Target, a DUF222 domain-containing protein from Solirubrobacterales: MDGLQMTTPGPQHLRALERANRVRLARAELKRRIADGEVSAAEVLLSSPWEASSMAIGDVLMSQRRWGSTRCRKFLAMFRLAETKSVGSLTERQRHALAAQLDAHASIERGACRIDVAPELVSA

Starting nanobody (VHH): EVQLVESGGGVVQPGGSLRLSCAASGSISIIYGMAWYRQAPGKQRELVALILPNGSTFSADSVKGRFTISRVNAKDTVYLQMNSLRPEDTALYYCYMFTKRGKSGSSYWGQGTLVTVSS

Predicted complex (target, then binder):
């Protein structure tokens, strides 16, 4: 009974592969949408859509433009979160705190250029 | 629109204490969370402490055990009690308040209050 039949894919095995491929493609599309600004990383962490639930939070964060591993680690250090922790395993408290800090970070970048005075402009 | 006014900054010796306060005014909507950030000279603005409606808090490791954030929901007021102050705590401290879901335009900054820790 064992031997020969175990090398032939069954319907259950094929359905698992199809589901895995759907998840992979949906995540690739989600990362693209985050990079393009179509959806914010904050909203993804808050809502935990089905394709994101098993993604690492670092992967969500680093899908944002100009976000590399260094920025990601500094951001997560406040919350004592590893970048490998899955989105689905975040508590409600962690979701709101992370989203709030992402919004603050974006606001800081927008506001930083409004008030700064270049050194040349200050010199007489 | 919501306006935030910080107070309580000043000059203090190392080991000293200060209490910062921040009050919201204007068209106050449902404020979900409140926080303090700081920006030292030449550094990026960083989160110091955050408080949520249920009393849950997050604090930077550099201030844990020394700084305590608290809030008075009925007044939309947040406090930062700063104890055992060190020279590296010298910074402009900003109040930050946000509504639920992190919506763009649903967060607010104060203008900052200066804390200087020097001997």
């Amino acid at each position: 009974m064992d031997g020969l039949q175990m090398t032939t894919p069954g319907p259950q095995h094929l359905r698992a592969l199809e589901r895995a491929n759907r998840v992979r493609l949906a995540r690739a599309e989600l990362k693209r949408r985050i990079a393009d600004g179509e959806v914010s990383a904050a909203e993804v962490l808050l809502s935990s859509p089905w394709e994101a639930s098993s993604m690492a939070i670092g992967d969500v964060l680093m899908s944002q433009r100009r976000w590399g591993s260094t920025r990601c680690r500094k951001f997560l250090a406040m919350f004592r979160l590893a970048e490998t922790k899955s989105v689905g395993s975040l508590t409600e408290r962690q979701r709101h705190a992370l989203a709030a800090q992402l919004d603050a970070h974006a606001s800081i970048e927008r506001g930083a250029c409004r008030i700064d005075v270049a050194p040349e402009l200050v010199s007489a | 629109e919501v306006q935030l006014v910080e107070s309580g900054g000043g000059v203090v010796q190392p080991g000293g204490s200060l209490r910062l306060s921040c009050a919201a005014s204007g068209s106050i909507s449902i404020i979900y969370g409140m926080a303090w950030y700081r920006q030292a000279p030449g550094k990026q603005r960083e989160l110091v402490a955050l408080i949520l409606p249920n009393g849950s808090t997050f604090s930077a490791d550099s201030v844990k055990g020394r700084f305590t954030i608290s809030r008075v929901n009925a007044k939309d007021t947040v406090y930062l009690q700063m104890n055992s102050l060190r020279p590296e705590d010298t910074a402009l401290y900003y109040c930050y308040m946000f509504t639920k879901r992190g919506k763009s335009g649903s967060s607010y900054w104060g203008q900052g209050t200066l804390v200087t820790v020097s001997s």

The site was largely helical. The binder's CDR2 lay against target Phe79, Arg93 and Ala97, its CDR3 against target His96, Ala100 and Ala104, and its framework reached target Met78, Gln101 and Ile108. Residues are numbered sequentially along each chain, not by an antibody scheme. All structures and binding outcomes were computed, with nothing measured. Each mutant was built from and compared with the reference, the best design up to that point.

Ile30→Asn + Ser56→Glu + Arg101→Glu was far inferior by the score. Binder Ser56 had rested on target Arg93, and although glutamate could in principle pair with that arginine, no reliable complex was modelled. The three mutations could not be separated.

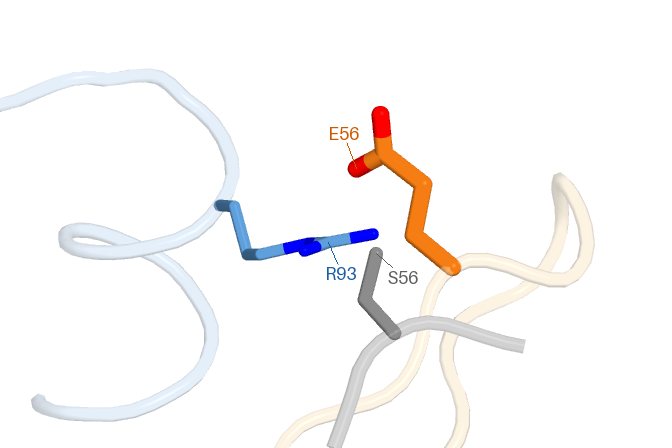
Ser56→Glu beside target Arg93, with the old side chain gray, the new one orange and target residues blue. Each close-up shows one of several predicted models, with close polar atoms joined by dashes; only those that persist from model to model count as bonds in the text.

Phe58→Asp + Tyr96→Leu was predicted to destabilize the complex severely and left its geometry uncertain. Binder Phe58 had covered target Phe79, Arg93, Gln94 and Ala97, while Tyr96 lay on target Ala104 and hydrogen-bonded to its backbone. Aspartate probably suited the partly nonpolar patch poorly, and leucine has no hydroxyl to donate.

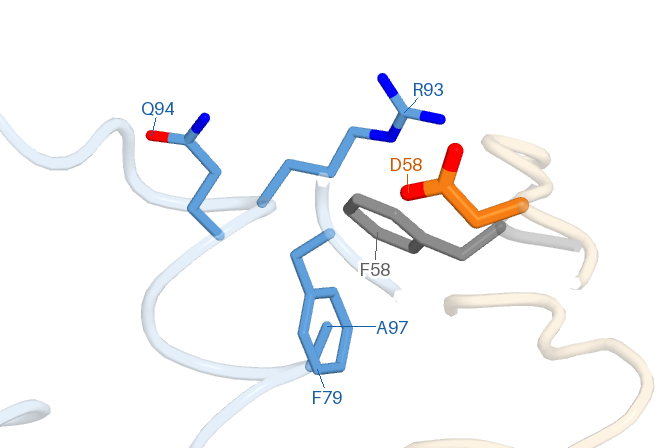
Phe58→Asp, overlaid on the earlier pose, with target Phe79, Arg93, Gln94 and Ala97.

With Ile28→Val + Ser56→Tyr, predicted affinity was higher, and this mutant became the reference. Binder position 28 made no lasting contact before or after. Tyr56 met target Arg93 as serine had, but an aromatic ring offers arginine a broader surface, a plausible source of the gain.

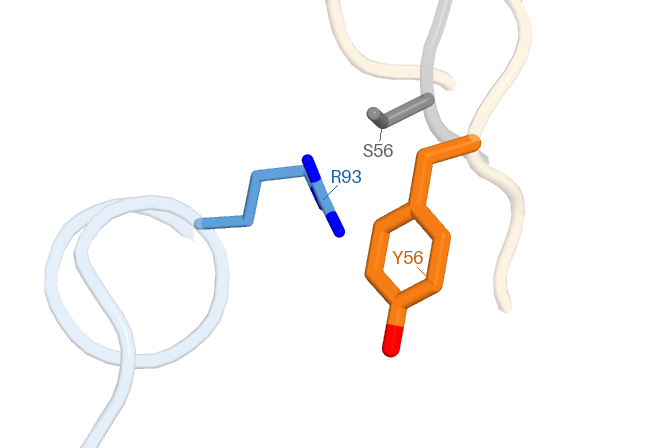
Ser56→Tyr against target Arg93.

Ser59→Phe + Arg101→Lys + Gly102→Phe weakened the modelled interaction. The binder shifted, and its new Phe102 settled on target Leu46, Ala99, Ala100 and Asp103, while positions 59 and 101 lost only glancing contacts. These changes did not explain the decline.

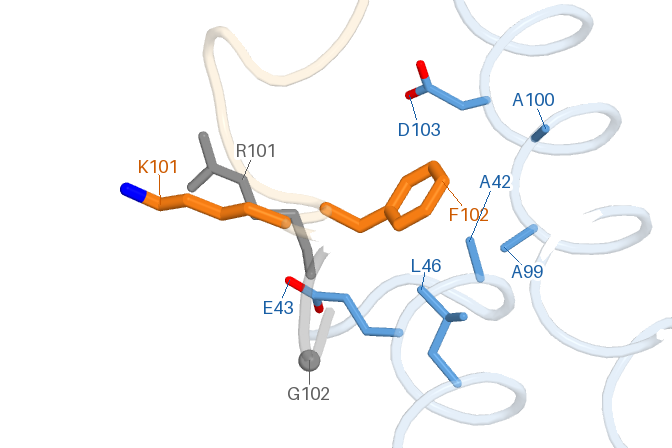
Gly102→Phe and Arg101→Lys, with the old binder overlaid on the new pose, near target Glu43, Leu46, Ala99, Ala100 and Asp103.

Tyr56→Lys + Phe58→Tyr + Phe98→Val was expected to hurt greatly, and the binder could not be placed reliably. Lysine would bring like charge to target Arg93, tyrosine a hydroxyl to target Phe79 and Ala97, and valine less cover to target Ala100. Any of these could have contributed.

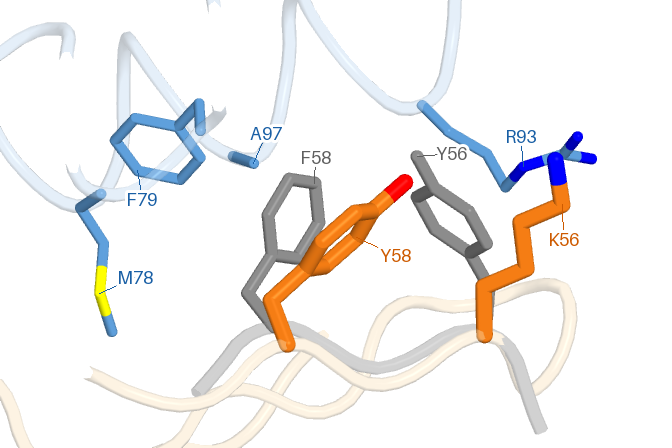
Phe58→Tyr and Tyr56→Lys, overlaid on the earlier pose, with target Met78, Phe79, Arg93 and Ala97.

For Leu52→Gly + Lys100→Tyr + Lys103→Tyr, predicted affinity was much lower. Glycine removed the binder's packing from position 52 onto target Arg93. Binder Lys100 had formed a salt bridge with target Glu92 and touched target His96, whereas Tyr100 met target Leu46 in a shifted pose. The new contacts apparently did not offset these losses.

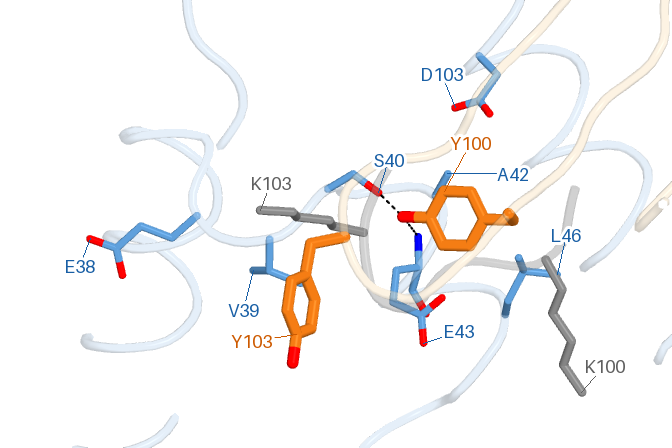
Lys100→Tyr and Lys103→Tyr, with the old binder overlaid on the new pose, near target Ser40, Glu43, Leu46 and Asp103.

Tyr96→Phe + Lys100→Gln proved inferior by the score. Both binder positions kept their packing, on target Ala104 and His96 respectively, but neutral glutamine gave up the salt bridge to target Glu92. The lost charge or the missing tyrosine hydroxyl may have been responsible.

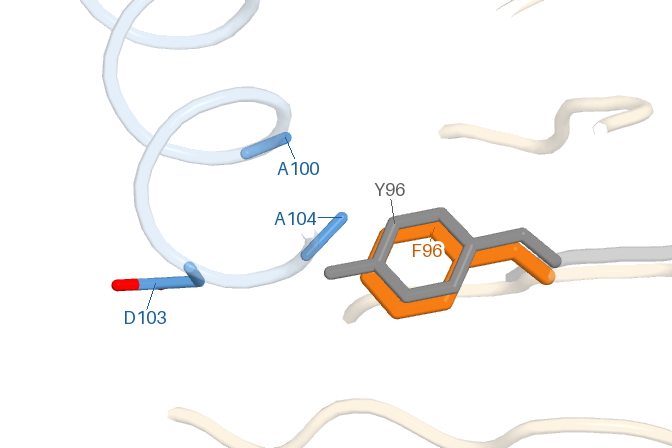
Tyr96→Phe beside target Ala100, Asp103 and Ala104.

The modelled interaction became much weaker with Phe58→Trp + Ser104→Lys. Binder position 104 stayed clear of the target. Trp58 left target Phe79 and Ala97 for target Met78, hydrogen-bonding to its backbone as the binder moved. The indole was perhaps too large for the original patch.

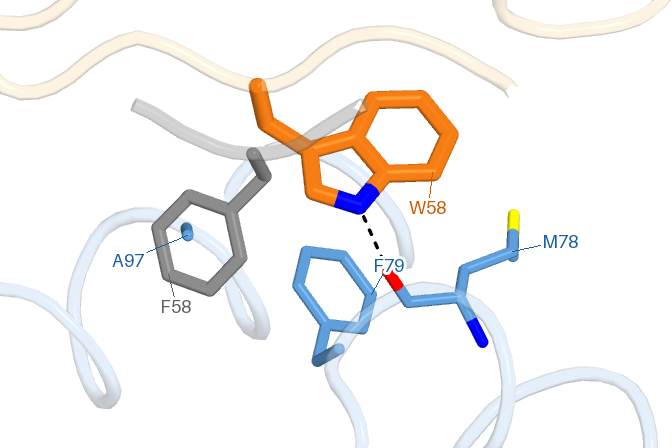
Phe58→Trp near target Met78, Phe79 and Ala97.

Tyr32→Asn + Tyr96→Asn + Phe98→Leu lowered predicted affinity and produced a different pose. The binder's two asparagines lost the tyrosines' contacts with target His96 and Ala104, and Leu98 only grazed target Ala100. The smaller side chains probably covered this helix less well than the rings had.

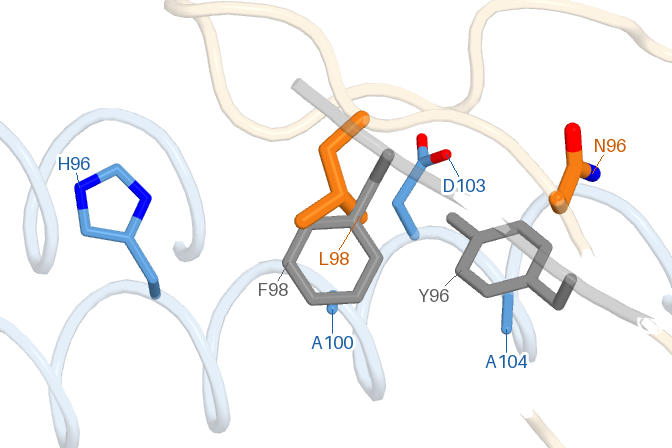
Tyr96→Asn and Phe98→Leu with target His96, Ala100, Asp103 and Ala104.

Asn54→Asp + Phe58→Leu + Phe98→Trp was predicted to stabilize the complex and was adopted as the reference. Binder Asn54 had lacked a steady partner, but Asp54 formed a salt bridge with target Arg93. In the shifted pose, Leu58 kept target Phe79 but released Ala97, and Trp98 remained on target Ala100. The charge pair was a likely contributor, though it was not tested alone.

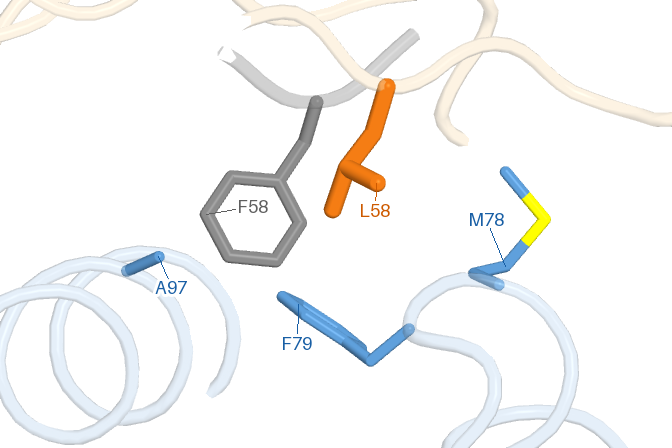
Phe58→Leu near target Met78, Phe79 and Ala97.

Pro53→Gly + Gly105→Thr gave a weaker modelled interaction. Binder position 53 had no stable contact in either form, and Thr105 merely brushed target Leu46, His96 and Ala99 as the pose moved. Replacing proline with glycine may have loosened CDR2, but the contacts offered no clear cause.

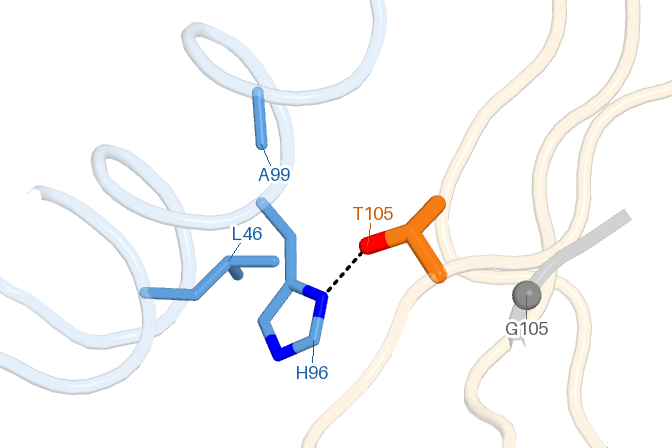
Gly105→Thr near target Leu46, His96 and Ala99.

Leu52→Tyr + Tyr96→Ser reduced predicted affinity sharply, with no dependable pose. Binder Tyr96 had been lying on target Ala104 and hydrogen-bonding to the backbone of target Ala100 and Ala104, probably beyond a serine's reach. Tyr52 may also have crowded target Arg93, where leucine had fitted.

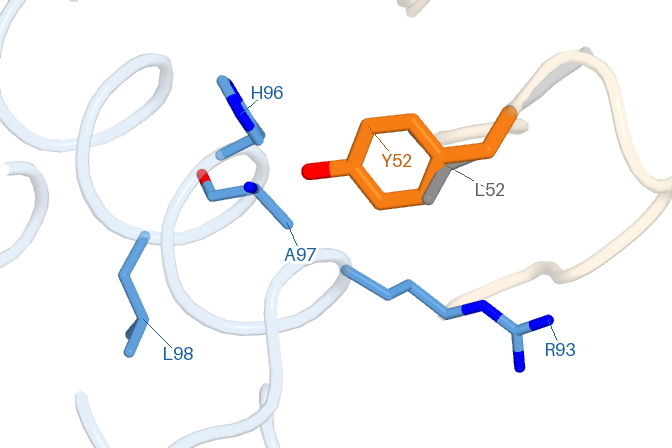
Leu52→Tyr, overlaid on the earlier pose, with target Arg93, His96, Ala97 and Leu98.

Lys103→Pro + Gly105→Thr left the score essentially unchanged, and the reference was retained. These previously unengaged binder positions made only faint contact with target Leu46 and Asp103, respectively. Thr105 was thus tolerated here, suggesting that Gly53 had been the costlier part of the earlier pair.

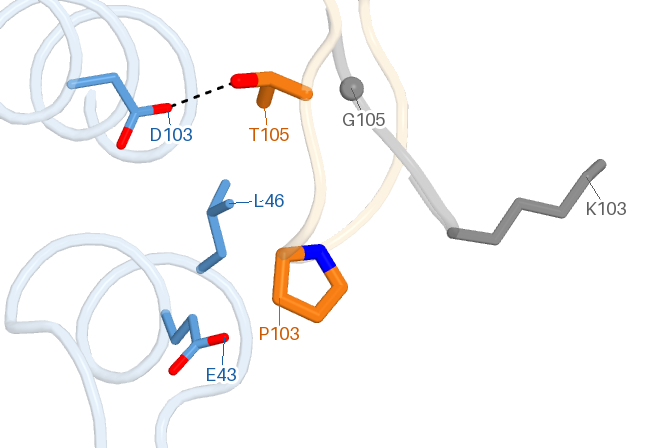
Lys103→Pro and Gly105→Thr, with the old binder overlaid on the new pose, near target Glu43, Leu46 and Asp103.

Gly33→Ala + Trp98→Phe was superior by the score and became the reference. Binder Ala33 lightly touched target Ala100. As the pose shifted, the restored Phe98 spanned target Leu46, Ala99, Ala100 and Asp103, where tryptophan had engaged only Ala100. Binder Tyr32 also gained target Leu46, and Leu52 gained target Ala97. The smaller ring may have seated better, helped by its new surroundings, since Phe98 had not shown this coverage in earlier references.

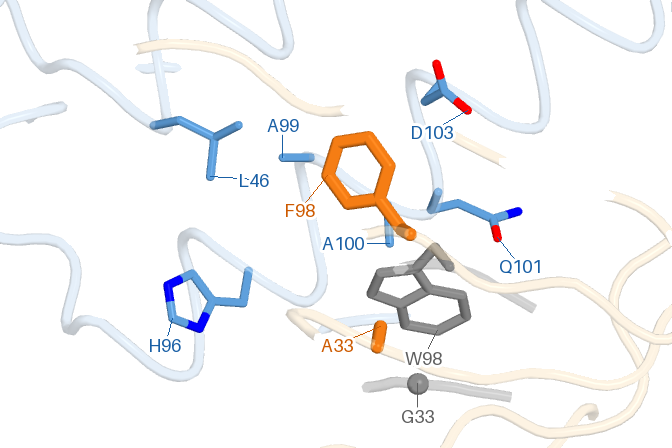
Trp98→Phe and Gly33→Ala with target Leu46, His96, Ala99, Ala100, Gln101 and Asp103.

Leu50→Phe + Tyr96→Pro + Ser107→Thr was predicted to destabilize the complex strongly. Binder Phe50 gained target Phe79 and Ala97, but proline abolished Tyr96's packing and its hydrogen bonds to target Ala100 and Asp103. Binder Thr107 lost serine's hydrogen bond to target Asp103, and Phe98 slipped off target Leu46 and Ala99. Disruption of this CDR3 network probably outweighed the added contacts.

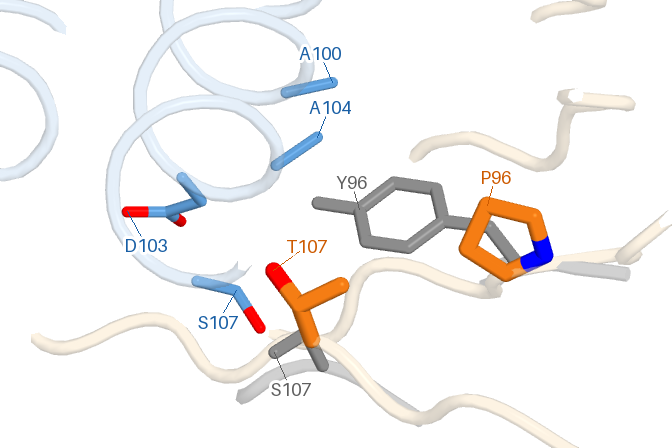
Tyr96→Pro and Ser107→Thr near target Ala100, Asp103, Ala104 and Ser107.

Leu52→Phe + Phe98→Leu + Tyr108→Phe made the modelled interaction far weaker. Binder Phe52 exchanged target Arg93 for His96, and Leu98 kept target Ala100 and Asp103 but lost Leu46 and Ala99. Binder position 108 remained unengaged. The pose shifted and Tyr32 also left target Leu46, suggesting that reduced nonpolar coverage contributed.

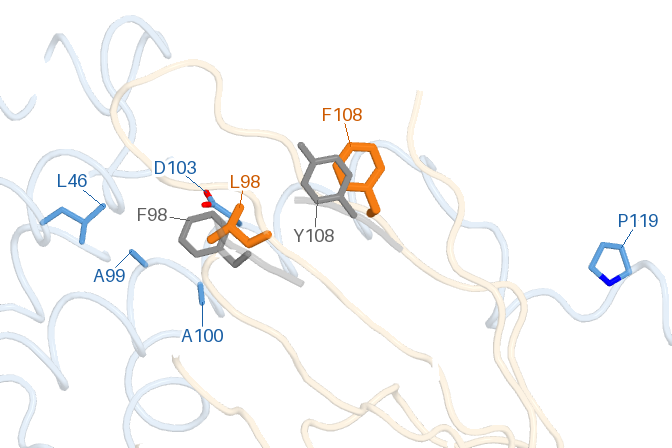
Phe98→Leu and Tyr108→Phe with target Leu46, Ala99, Ala100, Asp103 and Pro119.

The best design overall carried Ile28→Val + Gly33→Ala + Asn54→Asp + Ser56→Tyr + Phe58→Leu. It was far superior to the start by the score, and its interface was modelled with confidence.

Its sequence: EVQLVESGGGVVQPGGSLRLSCAASGSVSIIYAMAWYRQAPGKQRELVALILPDGYTLSADSVKGRFTISRVNAKDTVYLQMNSLRPEDTALYYCYMFTKRGKSGSSYWGQGTLVTVSS

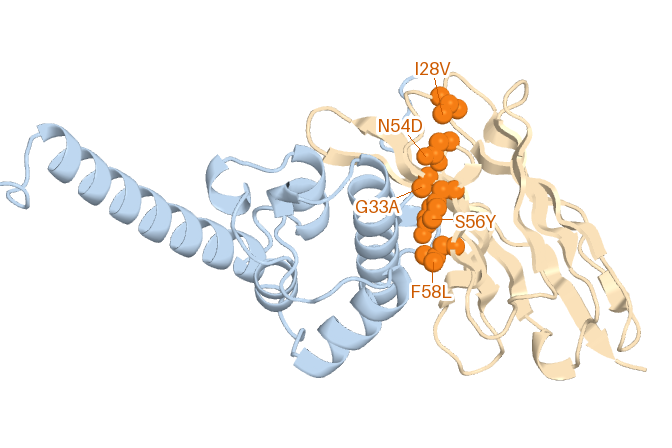
The whole final complex, with the target pale blue, the binder pale orange and side chains that differ from the start as orange spheres.

Because mutations were always combined, individual preferences remained inferences. The predictions favored aromatic cover of the target's alanine-rich helix: binder Phe98 across target Leu46, Ala99 and Ala100, and binder Tyr32 on target Leu46 and His96. They also favored Tyr96, whose ring lay on target Ala100 and Ala104 while it hydrogen-bonded to the Ala100 backbone and to Asp103, a carboxylate also held by binder Ser107. Framework Tyr37, Arg45 and Trp109 enclosed target Ile108.

Around target Arg93, the models preferred a binder with a medium aliphatic side chain at 52, an acid at 54 and an aromatic ring at 56, with Leu58 on target Met78 and Phe79. Predicted affinity fell in every mutant that replaced binder Tyr96, Leu52 or Lys100, put a charge at 56, placed Asp, Tyr or Trp at 58, or reduced 98 to Leu or Val. The predictions therefore favored avoiding these changes and preserving the fit against the helix and Arg93, since added contacts elsewhere did not by themselves bring a gain.